The target is a LytTR family transcriptional regulator from Eubacteriales.

Target sequence: MEIKIEIDEVCTESEVTIRTSCMTEEIHELIQRLSSAKQNLLAGFLDDMVYLLDPKDIVRFYALEQKVFAQTLEGEFVIRLRLYELEGRLDQKLFLRISNSEIVNLKHIAKLDLSFSGTICMTLTNGENVFASRRNVAHIKRILGI

Starting binder sequence: DELARRIESDLAEFRRALRDWRRTGEGRREVQEAYFAAFNIVADDDDDGPRYSRYLGEARAEFNEFLRQ

Computed backbone of the complex, before any changes:
Amino acid sequence: MEIKIEIDEVCTESEVTIRTSCMTEEIHELIQRLSSAKQNLLAGFLDDMVYLLDPKDIVRFYALEQKVFAQTLEGEFVIRLRLYELEGRLDQKLFLRISNSEIVNLKHIAKLDLSFSGTICMTLTNGENVFASRRNVAHIKRILGI
Amino acid sequence: DELARRIESDLAEFRRALRDWRRTGEGRREVQEAYFAAFNIVADDDDDGPRYSRYLGEARAEFNEFLRQ
């Protein structure tokens, strides 16, 4: 596969062009990877409905009773992915795994309280407090520059 | 289930400490330490968080309310 890059100052949005003689499994996987990174939407389930969720609107993900939930300011949705799968799909600069059961959105952390021994208290934009587990504290501090 | 008994014991201590704090205004650190004893079992010992997370349900809400005070 040959990769060609063209730089054009009049271009307002970047584009990707795939030239191929036929649709192969390799090309299909490439399209899926590009679409996932660009769209960044997640399927969220509530009642009998499926919603396309923008990760920017998600405050946190958490595991409860063998289900994964995405919490937004407007409601909660079931996610049919495990937390480790979400970690692999989400922008790791914006989403942090804080325990075995929770991933938080950095853009939805309203404040941090470092006065607790052995944890970090994070107050989220929905008013909830969440805590880093002991094994995650050092990593979180490094990512946040604290 | 040994971990469940430890969690329940720690939560019982948390609720006792919380009640004493509400009555006297003292013992804020004890409330926090009791909660985190149970929390860290769930947060570090429960693979992907589904097995024991239910034990923290109401206690999490109570602790969040305590922190607002």

All structures and changes in binding described here are computational predictions, not experimental observations.

The first trial is p.Tyr35Glu, in the binder's second helix, where the tyrosine has no stable contact with the target. The substitution is predicted to impair binding, and the variant cannot be placed on the target with confidence. The contacts don't explain this, though a charge may be unwelcome so near the target's Phe131. The starting design remains the parent sequence.

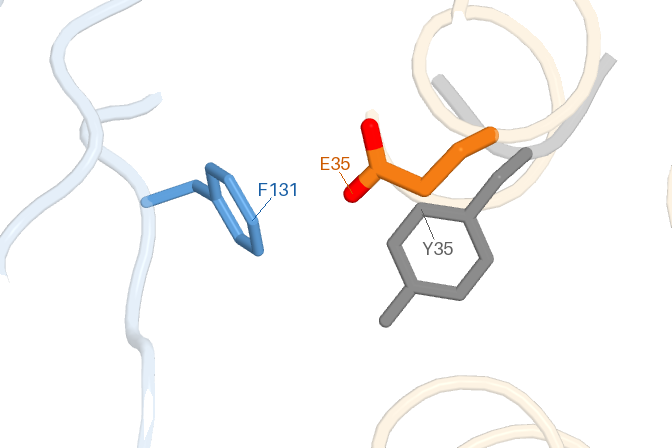
The p.Tyr35Glu variant is laid onto the earlier pose near target Phe131, with the old side chain in gray, the new one in orange and the target in blue. These views use one predicted model apiece and draw its polar contacts as dashes; the description keeps to bonds found in a majority of the models.

Trial 2, p.Asp44Thr, sits at the end of the same helix. The aspartate hydrogen-bonds to target Ser133 and lies against Arg135, while its backbone bonds to the target's Asn100 and Arg135. The result is a predicted loss, with no reliable binding mode. Threonine can still hydrogen-bond, but it probably lacks the charge and shape that suit a site beside target Arg134 and Arg135.

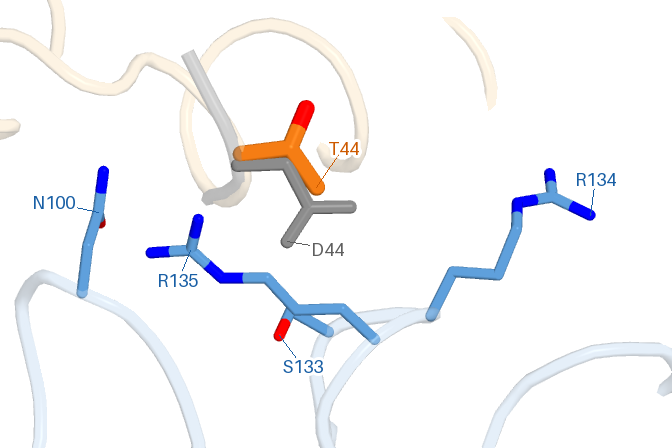
Close-up of p.Asp44Thr with target Asn100, Ser133, Arg134 and Arg135.

In trial 3, p.Asn64Asp changes a third-helix residue that hydrogen-bonds to both the side chain and backbone of target Asn129. This is predicted to be neutral, so the parent sequence stays. Aspartate lacks the amide's hydrogen-bond donor and only grazes Asn129, which suggests that those bonds contribute little overall.

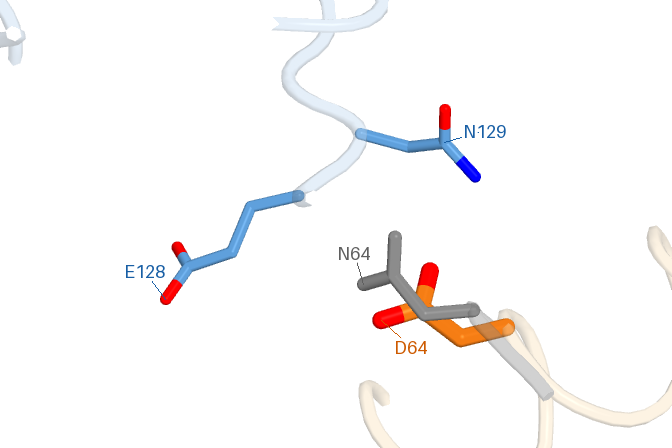
Close-up of p.Asn64Asp with target Glu128 and Asn129.

Trial 4 is p.Phe39Thr, replacing a second-helix ring that rests against target Phe131 and Ala132. The variant is expected to be a weaker binder, and its position on the target becomes uncertain. A short side chain is unlikely to cover the surface that the ring does.

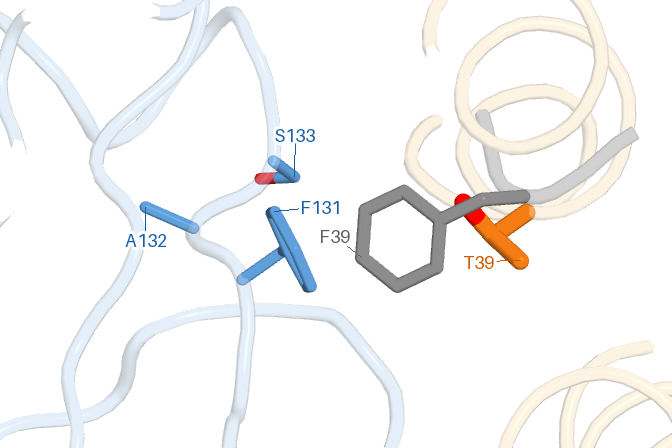
Close-up of p.Phe39Thr with target Phe131, Ala132 and Ser133.

Trial 5 moves to the first helix with p.Asp10Leu, where the aspartate makes no lasting target contact. Predicted binding is essentially unchanged, and the substitution is not kept. Leucine doesn't engage the target either, so this position seems to lie outside the interface.

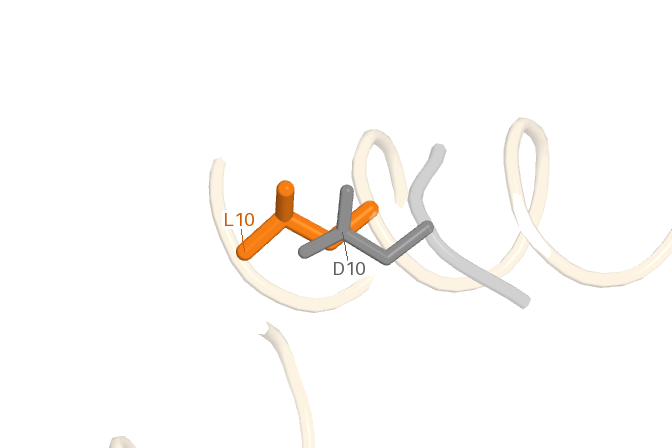
Close-up of p.Asp10Leu, with no target residue near enough to draw.

In trial 6, p.Phe39Val again replaces the ring that meets target Phe131 and Ala132. It is predicted to be deleterious, and no convincing complex emerges. Valine is shaped like threonine but has no hydroxyl, so polarity alone is unlikely to explain the earlier result. Both are small and branched at the beta carbon, a feature that also suits helices poorly.

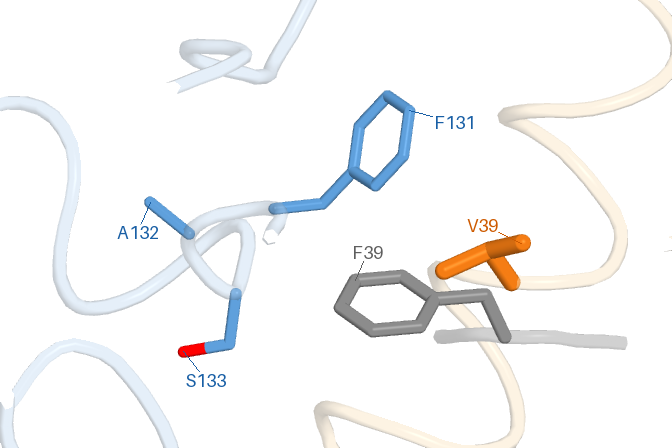
Close-up of p.Phe39Val with target Phe131, Ala132 and Ser133.

Trial 7, p.Pro50Ile, falls in the loop between the binder's second and third helices, where proline just brushes target Glu65 and Gln66. The substitution is predicted to improve binding and enters the parent sequence. Isoleucine settles against target Gln66, and binder Ser53 gains a hydrogen bond to the backbone of target Glu65. Proline restricts the backbone, so its removal may matter more than the new side chain.

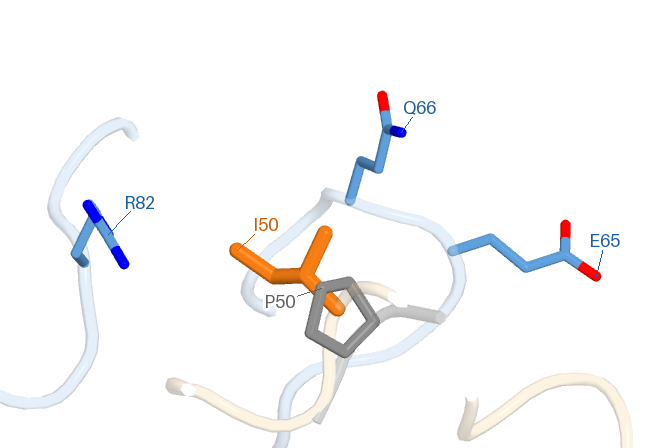
Close-up of p.Pro50Ile with target Glu65, Gln66 and Arg82.

Trial 8 combines p.Ala43Tyr, p.Asp47Arg and p.Gly49Ala. Binder Ala43 and Gly49 both make backbone-to-backbone hydrogen bonds with target Asn100. The alanine also touches target Ser133, and Asp47 is only marginally in contact with target Arg82 and Asn100. Together the changes are expected to reduce affinity, and are dropped.

Tyr43 keeps its backbone bond and reaches target Ser101, but Ala49 loses the bond glycine made, and Arg47 only skims target Asn100. Binder Asp48 also loses its salt bridges to target Arg82 and Arg97. A displaced loop is a plausible cause, though no single substitution can be blamed.

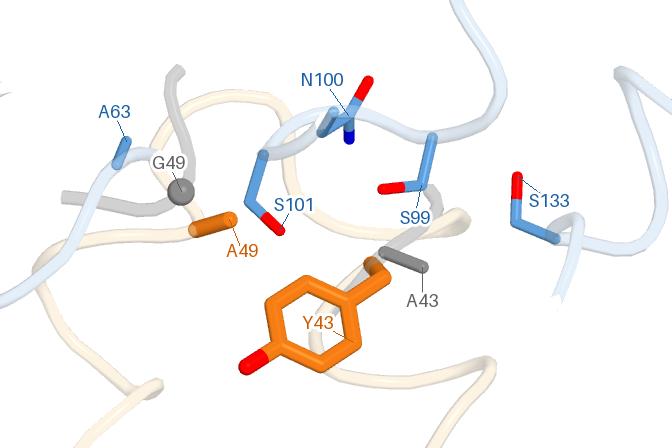
Close-up of p.Ala43Tyr and p.Gly49Ala with target Ala63, Ser99, Asn100, Ser101 and Ser133.

Trial 9 is p.Asn40Phe, in the second helix. The asparagine lies against target Arg134 and hydrogen-bonds to its backbone. Here there is a predicted gain, and Phe40 is carried forward. The ring spreads over target Thr119, Ser133 and Arg134, while binder Asp44 trades its bond to Ser133 for one to the Arg134 backbone. Binder Ser53 switches to the backbone of target Ala63. The likely benefit is more buried surface, with a neighbor taking over the lost hydrogen bond.

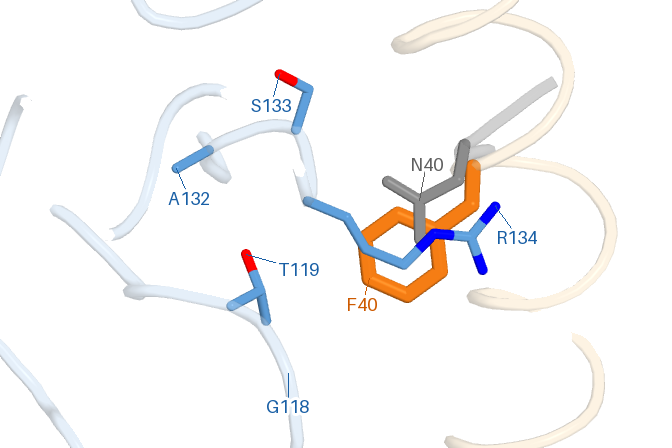
Close-up of p.Asn40Phe with target Gly118, Thr119, Ala132, Ser133 and Arg134.

Trial 10 brings together p.Asp48Val, p.Ile50Gly and p.Arg60His. In the parent sequence, Asp48 forms salt bridges with target Arg82 and Arg97 and touches Leu83, Ile50 contacts target Gln66 and Arg82, and the binder's Arg60 pairs with target Glu102. The combination is predicted to be neutral and is not adopted.

Val48 makes only glancing contacts. However, binder Gly49 and Gly50 form backbone bonds with target Gln66 and Glu65, respectively, and His60 hydrogen-bonds to target Glu128 and the Asn129 backbone. The new hydrogen bonds may offset the lost salt bridges.

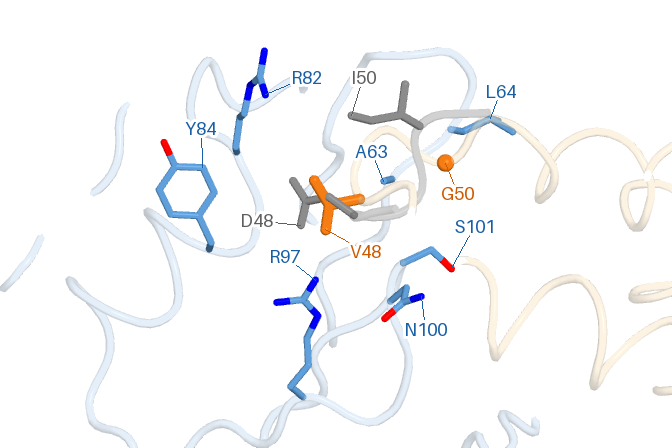
Close-up of p.Asp48Val and p.Ile50Gly with target residues including Ala63, Arg82, Arg97 and Asn100.

Trial 11, p.Phe39Ile, puts a different hydrophobic residue in place of the ring contacting target Phe131 and Ala132. It is predicted to impair binding severely, leaving no dependable arrangement of the two chains. Hydrophobicity is apparently not enough, and the flat ring probably matters. All three replacements here are beta-branched, though, so poorer helix formation could contribute.

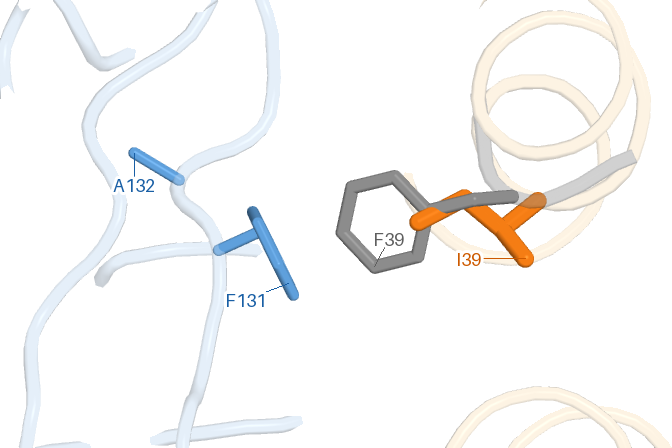
Close-up of p.Phe39Ile with target Phe131 and Ala132.

Trial 12 takes p.Ile50Gly alone, removing the side chain that leans on target Gln66 and Arg82. The variant is expected to be a stronger binder and becomes the parent sequence. Gly50 itself makes only light contact, but binder Gly49 shifts its backbone bond from target Asn100 to Gln66. Binder Ser53 now bonds to target Ser101, and the Asp44 backbone to target Arg135.

The order at this position, glycine over isoleucine over proline, suggests that the loop benefits from backbone freedom. It also implies that the other two substitutions in trial 10 together cancelled a benefit.

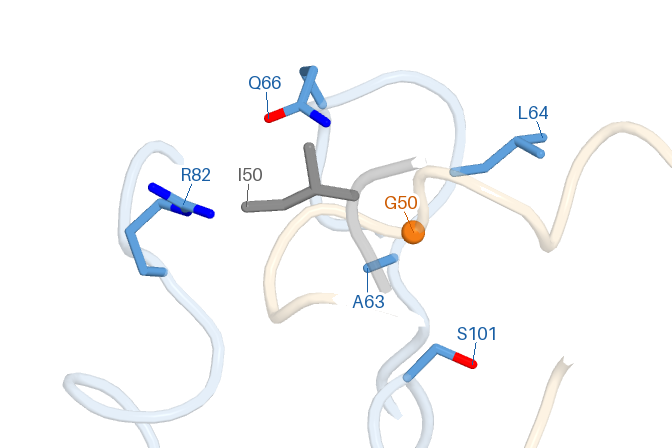
Close-up of p.Ile50Gly with target Ala63, Leu64, Gln66, Arg82 and Ser101.

Trial 13 is p.Asp44Leu. The aspartate now forms salt bridges with target Arg134 and Arg135, bonds to the Arg134 backbone, and uses its own backbone to bond to target Asn100 and Arg135. A large predicted loss follows, and the modelled complex is no longer trustworthy. Leucine is similar in shape but uncharged, so this and the threonine result both point to a need for the carboxylate.

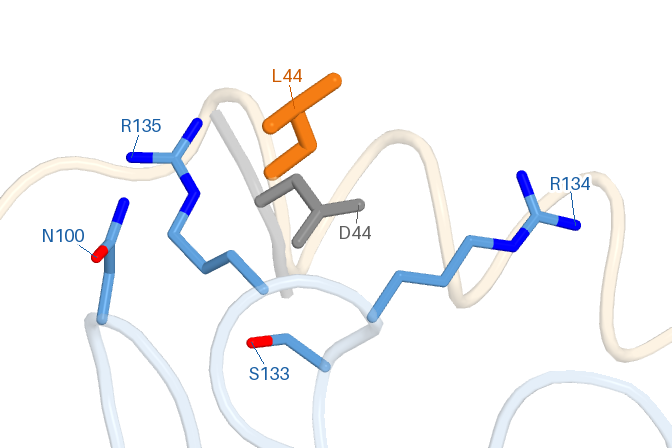
Close-up of p.Asp44Leu with target Asn100, Ser133, Arg134 and Arg135.

In trial 14, p.Phe36Trp enlarges a second-helix residue nestled among target Phe116, Thr119 and Phe131. This is expected to reduce affinity sharply. Tryptophan touches the same residues, and binder Phe40 even regains contact with target Ser133, so the contacts don't account for the result. The indole may simply be too bulky to fit well.

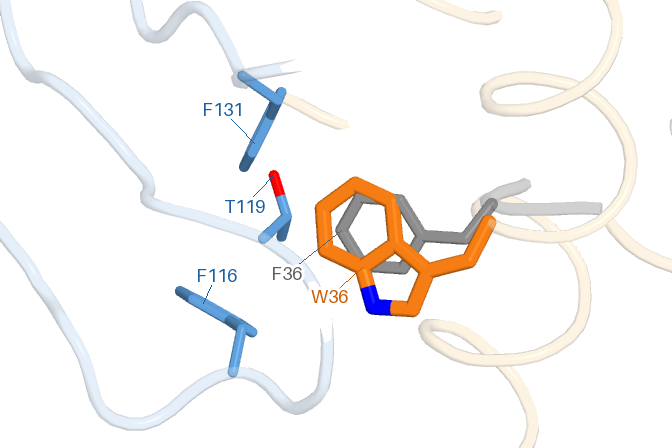
Close-up of p.Phe36Trp with target Phe116, Thr119 and Phe131.

Trial 15 combines p.Phe36Leu, p.Gly57Glu and p.Asn64Gln. Binder Phe36 meets target Phe116, Thr119 and Phe131, Gly57 in the third helix has no persistent contact, and Asn64 hydrogen-bonds to target Asn129. The set is predicted to be beneficial, and all three join the parent sequence.

Leu36 and Gln64 keep their predecessors' contacts and Glu57 reaches target Leu64, although binder Asp44 gives up its bond to the target Arg134 backbone. Leucine may fit more comfortably, and replacing glycine may steady the helix, but the contributions cannot be separated.

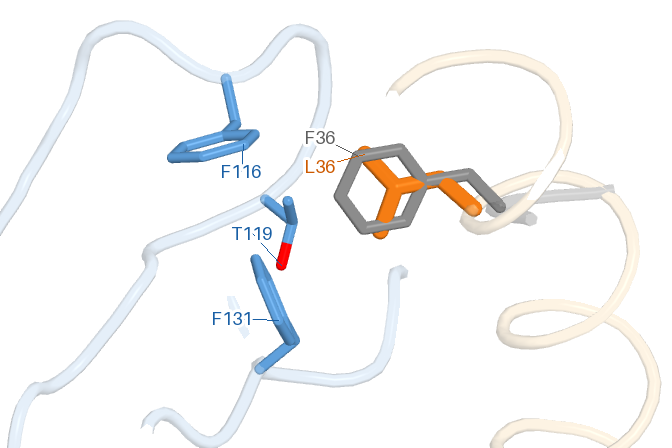
Close-up of p.Phe36Leu with target Phe116, Thr119 and Phe131.

Trial 16 consists of p.Ala43Glu, p.Asp46Gly and p.Gly49Asp. Binder Ala43 and Asp46 bond to target Asn100 through their backbones, with the alanine also touching target Ser133, and Gly49 makes backbone bonds with target Glu65 and Gln66. No appreciable change in binding is predicted, so the parent sequence stands.

Glu43 adds hydrogen bonds to target Ser99, Asn100 and Ser101, Gly46 keeps its backbone bond, and Asp49 retains the one to Gln66 but not to Glu65. Meanwhile binder Asp48 loses hold of target Leu83. Gains and losses may balance, particularly as new polar contacts must repay the cost of shedding water.

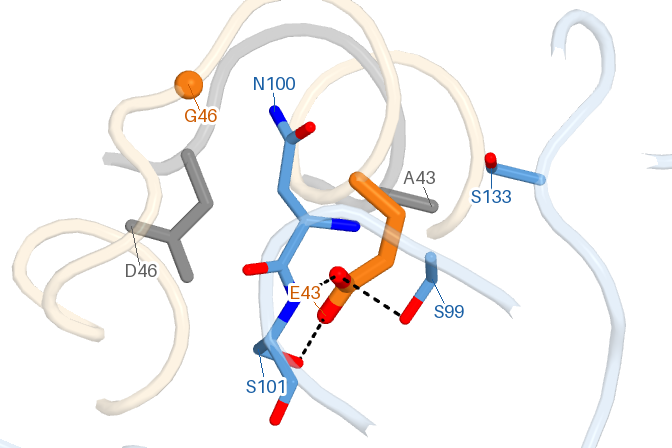
Close-up of p.Ala43Glu and p.Asp46Gly with target Ser99, Asn100, Ser101 and Ser133.

Trial 17 groups p.Phe40Asn, p.Asp48Ile and p.Phe63Leu. Binder Phe40 covers target Thr119 and Arg134, and Phe63 rests on target Phe131. Asp48 forms salt bridges with target Arg82 and Arg97 and bonds to the backbone of target Leu83 and Tyr84. The variant is expected to be a much weaker binder and is discarded.

Leu63 still meets Phe131, but Asn40 keeps only Arg134, Ile48 has no stable target contact, and binder Gly49 loses its backbone bonds to target Glu65 and Gln66. Undoing the favorable change of trial 9 probably costs something, and the loop seems to lose its anchor, but the blame cannot be apportioned.

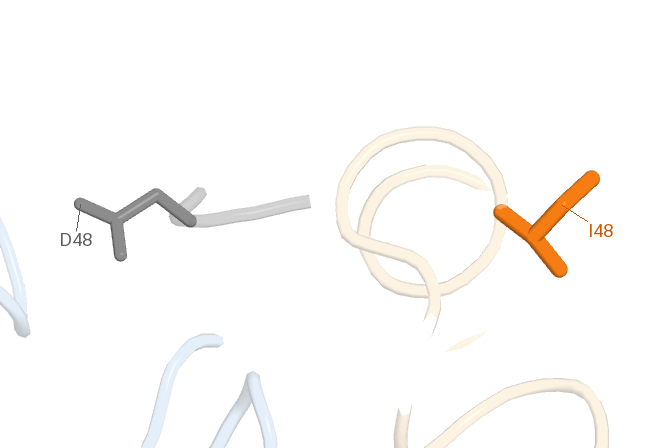
Close-up of p.Asp48Ile, with the old binder laid onto the new pose and no target residue near enough to draw.

The best design is the one from trial 15, which differs from the start by p.Phe36Leu, p.Asn40Phe, p.Pro50Gly, p.Gly57Glu and p.Asn64Gln. It is predicted to bind far better than the starting design, with a confidently modelled interface.

Final sequence: DELARRIESDLAEFRRALRDWRRTGEGRREVQEAYLAAFFIVADDDDDGGRYSRYLEEARAEFQEFLRQ

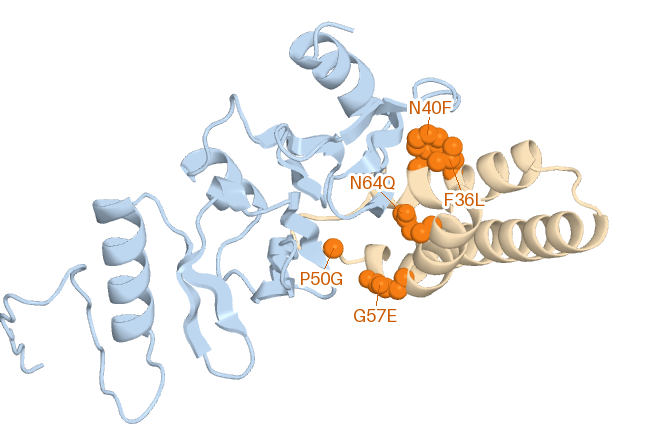
The final complex, with the target in pale blue, the binder in pale orange and the side chains that differ from the start as orange spheres.

For this target, the predictions favor well-fitted hydrophobic cover over its Phe116, Thr119, Phe131 and Ala132, supplied by binder positions 36, 39, 40, 63 and 67. Phenylalanine is preferred at 39 and 40, and leucine or phenylalanine suits 36. Avoid beta-branched residues at 39, tryptophan at 36 and glutamate at 35.

The predictions also favor acidic residues facing the target's arginines. Keep binder Asp44 near target Arg134 and Arg135, even though only its backbone bonds persist in the final model. Binder Asp48 is probably worth keeping for target Arg82 and Arg97, although it is only ever changed alongside other residues. Hydrophobic replacements look unpromising at both positions.

Between these sites, the models favor a flexible loop, with glycine rather than proline at 50, that offers its backbone to target Asn100, Glu65 and Gln66. Binder position 64 accepts several polar side chains opposite target Asn129, and extra hydrogen bonds at the edge of the interface do not by themselves ensure a predicted gain.